# Mutating a minibinder against a PaaI family thioesterase

The target is a PaaI family thioesterase from a Solirubrobacterales bacterium.

Target sequence: MALVHHELCFGCGRTNLFGLLLELEASRPGGLTGRCFLKQDHQGPERGTAHDGVISAAVSDAMALACGPGAMARELHVELLGTAPVGTFLEIEAELAQGGEPSQPDAGELIQAVATASAEGRLVARARGVYGLPEPG

Starting binder sequence: SRYLALIADGQRFYIRLDDDGNVEILYEREDPDEPIDIDKTLEIAREYLEIYLKYRPQDISKEDIERILKKIEEILEEAANQ

Co-folded model of the target and the binder:
Amino acid sequence: MALVHHELCFGCGRTNLFGLLLELEASRPGGLTGRCFLKQDHQGPERGTAHDGVISAAVSDAMALACGPGAMARELHVELLGTAPVGTFLEIEAELAQGGEPSQPDAGELIQAVATASAEGRLVARARGVYGLPEPG
Amino acid sequence: SRYLALIADGQRFYIRLDDDGNVEILYEREDPDEPIDIDKTLEIAREYLEIYLKYRPQDISKEDIERILKKIEEILEEAANQ
Repeated sequence: MALVHHELCFGCGRTNLFGLLLELEASRPGGLTGRCFLKQDHQGPERGTAHDGVISAAVSDAMALACGPGAMARELHVELLGTAPVGTFLEIEAELAQGGEPSQPDAGELIQAVATASAEGRLVARARGVYGLPEPG
Repeated sequence: SRYLALIADGQRFYIRLDDDGNVEILYEREDPDEPIDIDKTLEIAREYLEIYLKYRPQDISKEDIERILKKIEEILEEAANQ
């Protein structure tokens, strides 16, 4: 079963017609691999290429899922290295940066994750995120 | 070209619609062991494409919706025969 926040999440929501429909699966402990199809609605200022914010949303969504349920971004750092044409798949890899276990139970701890995005075999972005887990009940 | 995607009843469709009305679809099943419910899938796909028409009428027409649905039906019938 693919990892999903909820059905309307812009990144991975399965019923968000205008979202990314990101399909992710575990690749190794603390790591996710997957892809999303870049659509007509995902264009940026240059016609025919994905918006930088779309690239950023894809890697952020994947990193949050790698960090575990309820992870919320505190920092997102994205290095944009190339462009991705609409009508292609954006390939995503995400993993925990410190080798920590996903879903640490201690509230208030910060978790780091990294991700890459590629299109047509070319690196499009590298990302690092810092995530917090919500306070327990 | 126009690029769309939808998931209907566990079937994924990645759609390219060109300016001449030609439709290309990349199809994936999420669970190859789950039986294909063609009528349910087409009903959901139509609902999503009608929403897309409502908000993006400059990008897709009613004729385009019918072409897309016909192609989806052909794909699903072929997949169901395997």

All structures and effects on binding described here are computed predictions, not laboratory measurements.

## Round 1: Y3R

Predicted affinity for the target after Y3R is greatly reduced. In the starting design, the binder's Tyr3 sits on strand 1, lies against target Phe37, Lys39, Val86 and Gly87, and shares a backbone hydrogen bond with Gln40. With arginine there, no reliable binding arrangement emerges, probably because a flexible, charged side chain replaces the ring poorly on this largely nonpolar patch. The starting design remains the template, the best design so far and the one on which the next mutation is made.

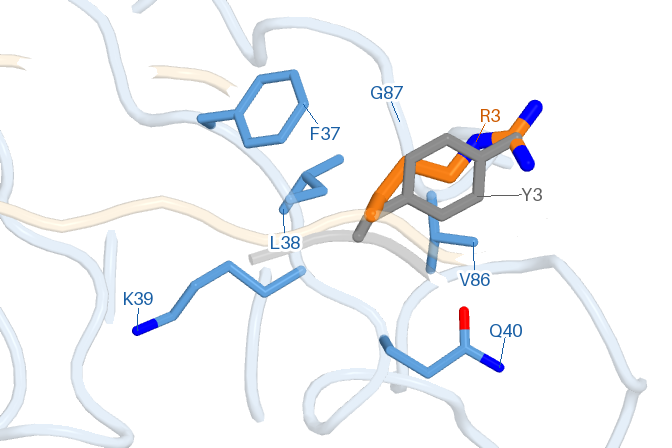
Y3R, with the old side chain in gray, the new one in orange, and target residues including Phe37, Lys39 and Val86 in blue. Throughout, dashed lines are the polar contacts of just the one model drawn; the text goes by what most predictions agree on, which may be fewer bonds.

## Round 2: I7E+I15L+R56K

Under I7E+I15L+R56K, computed affinity moves sharply downward. In the template, Ile7 on strand 1 rests on target Arg14 and Leu21, Ile15 on strand 2 grazes Phe37, and loop residue Arg56 forms a salt bridge with Asp41. The variant cannot be placed with confidence. A carboxylate beside the target's Leu21 is a plausible cause, but the three mutations are not separated.

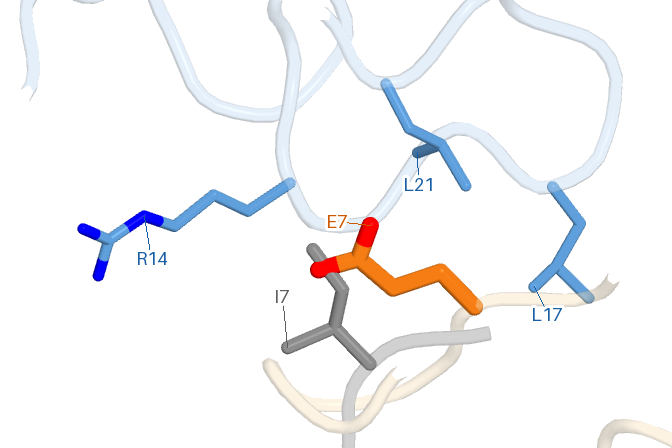
I7E beside target Arg14, Leu17 and Leu21.

## Round 3: L4R+E28Q+E30S

The short version for L4R+E28Q+E30S: much worse predicted binding. The template's Leu4, on strand 1, only brushes the target, whereas Glu28 on strand 3 and Glu30 in a loop form salt bridges with target Arg35 and Arg14, respectively. Removing both acids while adding an arginine may spoil this charge pairing, though the modelled complex is too uncertain to show it.

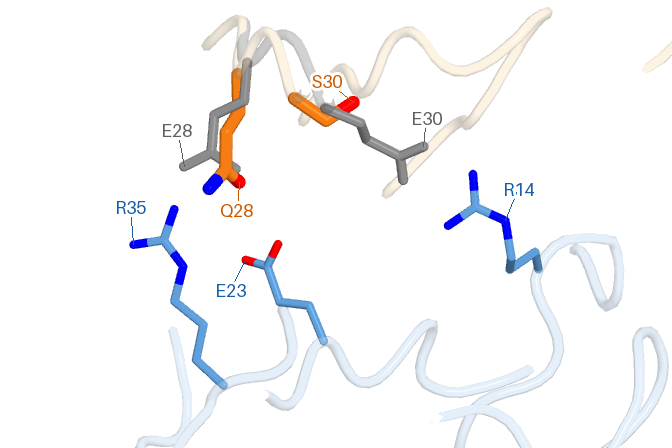
E28Q and E30S, laid onto the earlier design's pose, with target Arg14, Glu23 and Arg35.

## Round 4: R2L+A5L+Y52V

The predicted outcome of R2L+A5L+Y52V for engagement of the target is a large loss. On the template's strand 1, Arg2 skims target Gln40 and Ala5 lies against Lys39. On helix 1, Tyr52 covers target Leu17 and Phe18 and hydrogen bonds to Asp41. The variant has no dependable docking. Leucine may crowd position 5, and valine lacks the reach and hydroxyl of tyrosine, but no single mutation can be blamed.

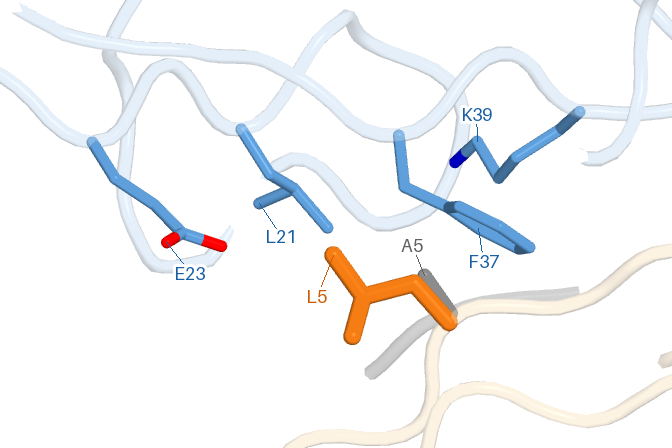
A5L among target Leu21, Glu23, Phe37 and Lys39.

## Round 5: L26Q

L26Q is, by prediction, a probable wash. Leu26 on binder strand 3 leans on target Phe89, which glutamine hardly reaches. Meanwhile, the binder's Arg16 gains contact with target Phe37 and a hydrogen bond to the Gly87 backbone, perhaps offsetting the loss. The template keeps leucine.

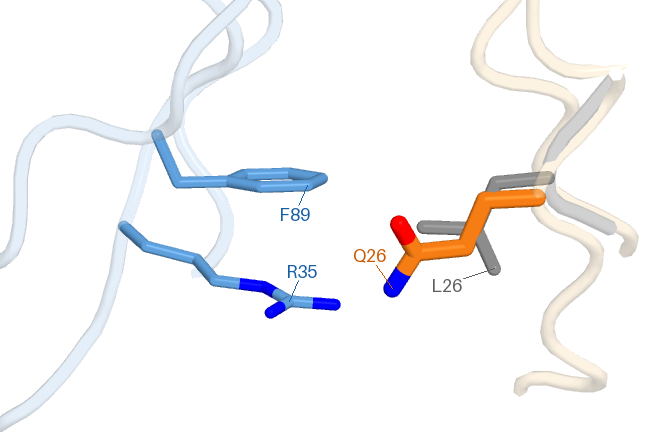
L26Q near target Arg35 and Phe89.

## Round 6: R56M

R56M yields a binder predicted to hold the target more tightly, and it becomes the template. The loop's salt bridge to target Asp41 disappears, with methionine making only glancing contact there. Elsewhere, binder Tyr3 gains a backbone hydrogen bond to target Gln40 while leaving Lys39, and binder Glu30 and Ile51 settle against target Arg14 and Phe18, respectively. A salt bridge must repay the cost of stripping water from its charges, and this one may be worth less than the adjusted fit.

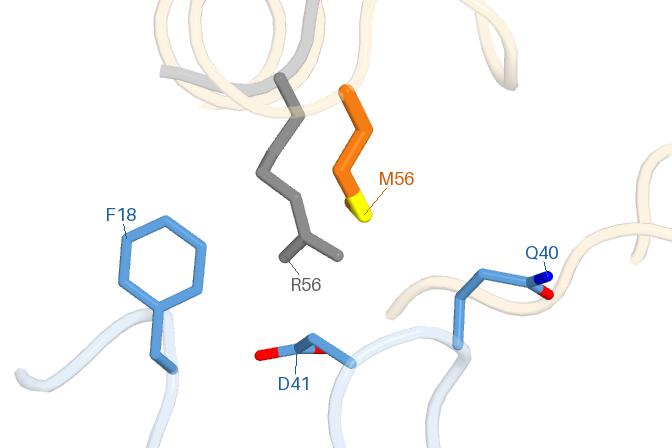
R56M with target Phe18, Gln40 and Asp41.

## Round 7: D59Y

Modelled affinity after D59Y is reduced. The binder's loop residue Asp59 sits against target Gln40, but tyrosine scarcely meets it, and binder Glu30 loses its packing on target Arg14. The larger ring appears to disturb the fit without finding a surface of its own.

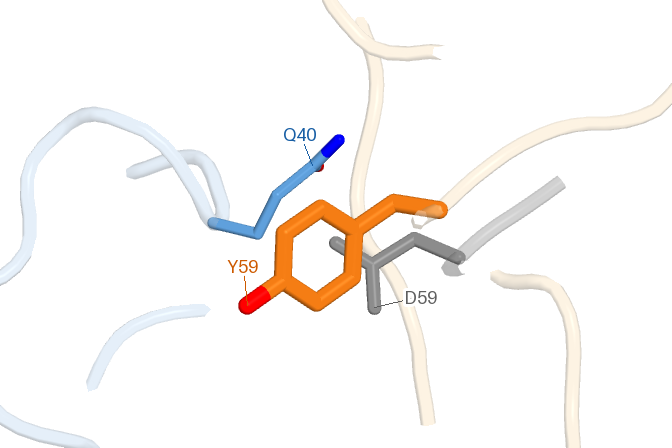
D59Y beside target Gln40.

## Round 8: A5G

Under A5G, predicted affinity moves upward, and the mutation joins R56M in the template. Alanine on strand 1 presses on target Lys39, whereas glycine lightly touches Leu17, Leu21 and Lys39. The binder's Tyr3 also regains its contact with that lysine. Removing the methyl group may let the strand sit closer, a reading consistent with the loss in the round that included A5L.

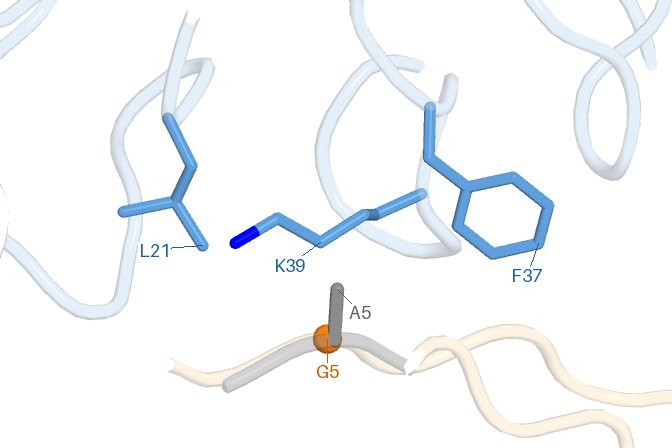
A5G with target Leu21, Phe37 and Lys39.

## Round 9: I7W

For I7W, worse binding is expected. Tryptophan meets the same target residues as isoleucine, Arg14 and Leu21, and binder Tyr48 gains a hydrogen bond to the target's Leu17 backbone. However, binder Tyr3 loses a backbone hydrogen bond to target Gln40, and binder Tyr52 and Met56 lose packing against target Phe18 and Asp41. The bulky indole seems to shift the binder at the expense of other contacts.

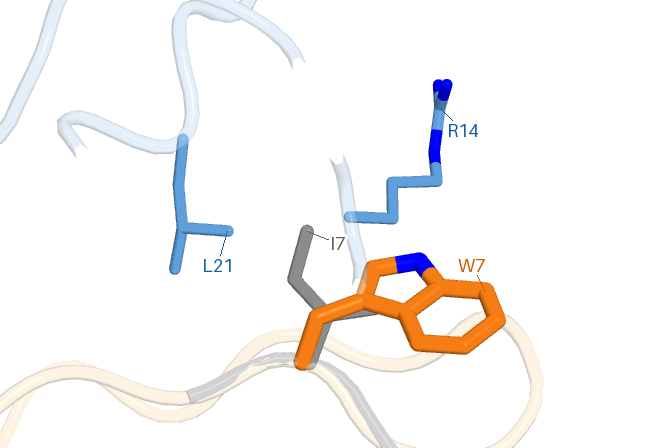
I7W against target Arg14 and Leu21.

## Round 10: S1D+R2V+Y48N

The computed outcome of S1D+R2V+Y48N is an improvement in binding, and all three mutations enter the template. Each position keeps its partner: terminal residue 1 grazes target Gln40, residue 2 on strand 1 rests on it, and residue 48 on helix 1 lies against target Leu17. Binder Tyr3, Met56 and Asp59 lose packing with target Lys39, Asp41 and Gln40, respectively. These contacts do not explain the gain, and no one mutation can take the credit.

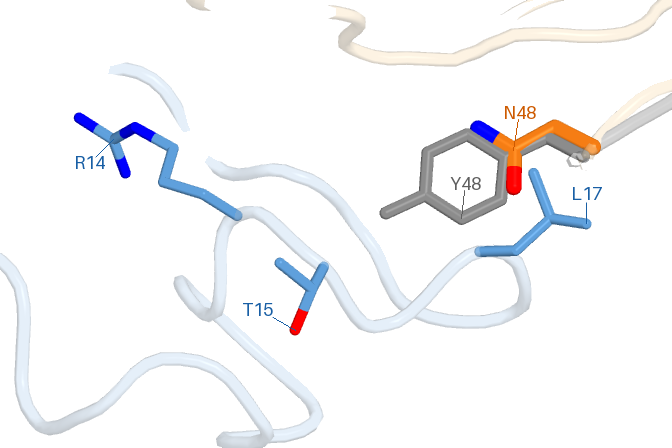
Y48N near target Arg14, Thr15 and Leu17.

## Round 11: I75V

I75V is a probable wash for predicted binding and is not kept. Neither side chain at this helix 2 position makes lasting contact with the target. A new hydrogen bond from binder Tyr52 to the target's Leu17 backbone brings no evident benefit.

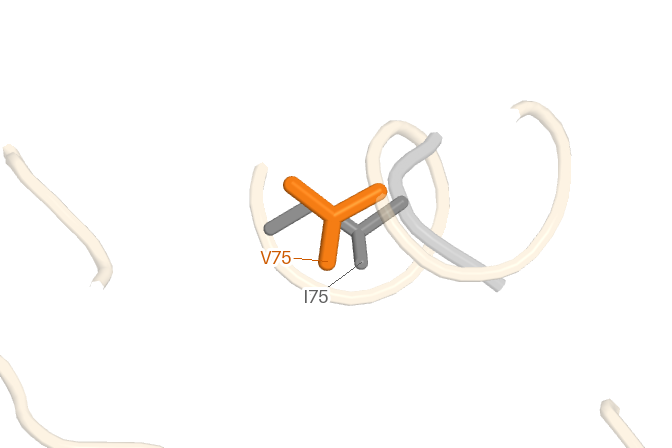
I75V, with no target residue close enough to draw.

## Round 12: E43K

E43K yields a binder predicted to be about equivalent to the template, which stays as it is. This helix 1 position has no steady target partner before or after, which probably explains why it tolerates a charge reversal.

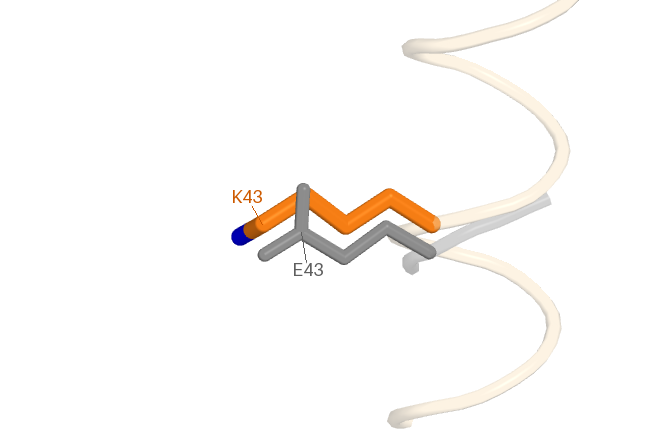
E43K, with no target residue within drawing range.

## Round 13: Y3F

Predicted affinity after Y3F is essentially unchanged. Phenylalanine preserves the packing on target Phe37, Val86 and Gly87 and the backbone hydrogen bonding to Gln40. The hydroxyl thus appears dispensable, although the template retains tyrosine.

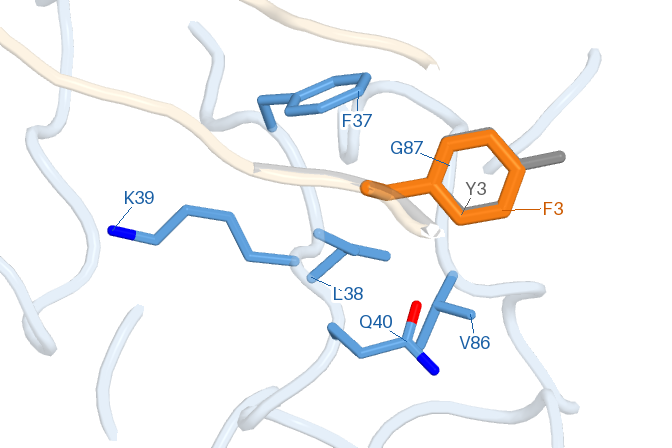
Y3F with target Phe37, Gln40, Val86 and Gly87.

## Round 14: D1Q

Under D1Q, computed affinity hardly moves, and Asp1 stays. Both residues only skim target Gln40 from the binder's amino terminus, suggesting that a negative charge is not needed there.

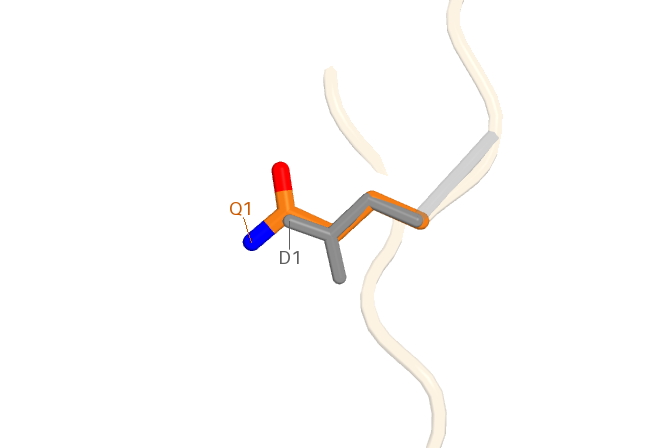
D1Q, with no target residue near enough to show.

## Round 15: N48Q

The short version for N48Q: likely no change in modelled binding. Both amides lie against target Leu17 from helix 1, so the extra methylene seems to fit without adding anything. The template keeps Asn48.

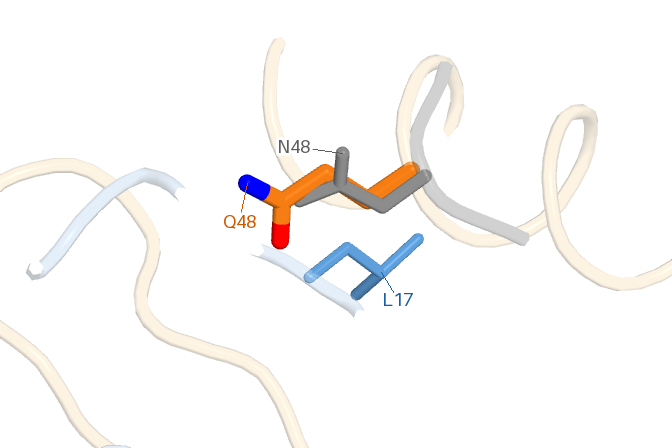
N48Q beside target Leu17.

## Round 16: Y14F

The predicted outcome of Y14F for engagement of the target is a loss. The ring on binder strand 2 still contacts target Phe37 and Phe89, but the hydrogen bond to Glu23 goes with the hydroxyl. Binder Gly5 also loses a backbone hydrogen bond to target Lys39, and binder Glu30 its packing on Arg14. Unlike the hydroxyl of Tyr3, this one has a carboxylate partner and probably helps hold the binder in register.

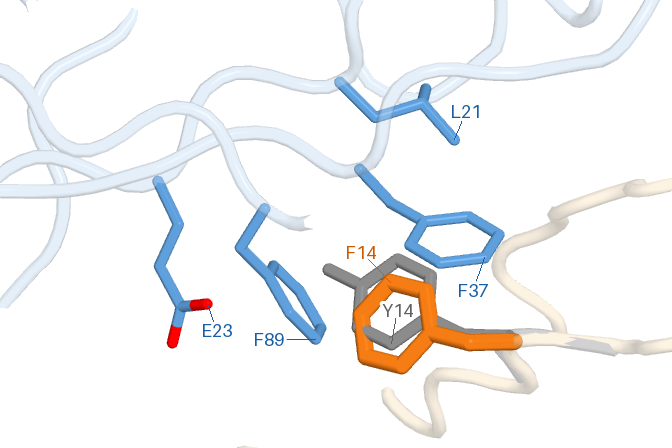
Y14F among target Leu21, Glu23, Phe37 and Phe89.

## Round 17: Y3E

Y3E is predicted to impair binding severely. The ring that covers target Phe37, Val86 and Gly87 is gone, and no trustworthy complex results. Since arginine and glutamate both fare badly while phenylalanine is tolerated, this site appears to need a nonpolar face and to reject either charge.

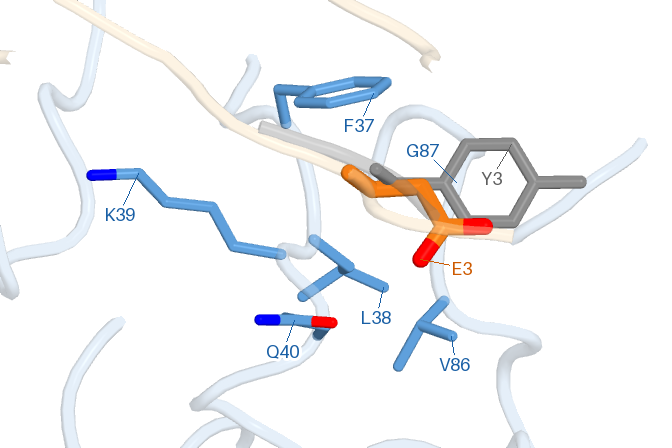
Y3E with target Phe37, Lys39, Val86 and Gly87.

## Round 18: D1H

D1H yields a binder expected to match the template in affinity, and it is not kept. Histidine, like aspartate, makes only marginal contact with target Gln40. Binder Tyr3 regains its packing on target Lys39 to no evident effect.

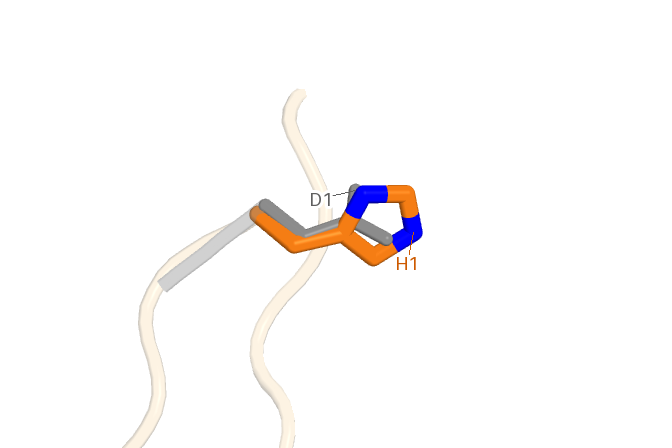
D1H, with no target residue close enough to appear.

## The resulting design

The best design is the template from round 10, carrying S1D+R2V+A5G+Y48N+R56M. It is predicted to bind far better than the starting design, and its interface is modelled with confidence.

Final binder sequence: DVYLGLIADGQRFYIRLDDDGNVEILYEREDPDEPIDIDKTLEIARENLEIYLKYMPQDISKEDIERILKKIEEILEEAANQ

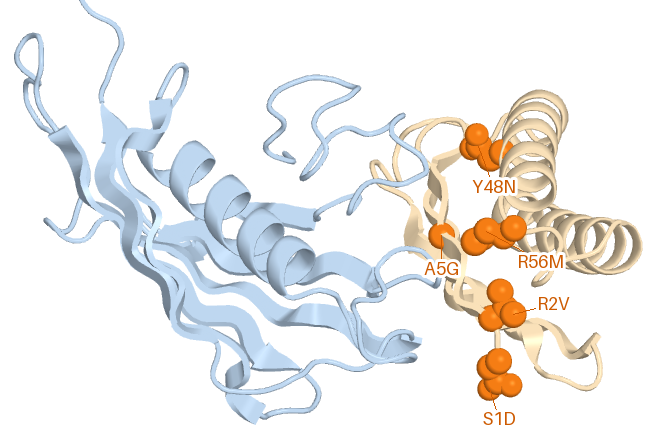
The whole final complex, with the target in pale blue, the binder in pale orange and the side chains that differ from the start as orange spheres.

## What this target wants from a binder

The predictions favor two aromatic anchors on the binder's strands. Position 3 takes tyrosine or phenylalanine against target Phe37, Val86 and Gly87, with its backbone bonded to Gln40. Position 14 prefers tyrosine, whose ring meets target Phe37 and Phe89 while its hydroxyl reaches Glu23. Nearby, smaller residues do better: glycine over alanine at position 5, and isoleucine over tryptophan at position 7.

On helix 1, the best design covers target Leu17 and Phe18 with Ile51, Tyr52 and Tyr55, and either amide serves at position 48. In the following loop, methionine is favored over arginine at position 56. Binder Glu28 and Glu30 pair with target Arg35 and Arg14 and seem worth keeping, although neither is tested alone. Positions 1, 26, 43 and 75 tolerate the mutations tried.

The predictions argue against a charge at position 3, added bulk at positions 5, 7 and 59, and removal of the hydroxyl at position 14.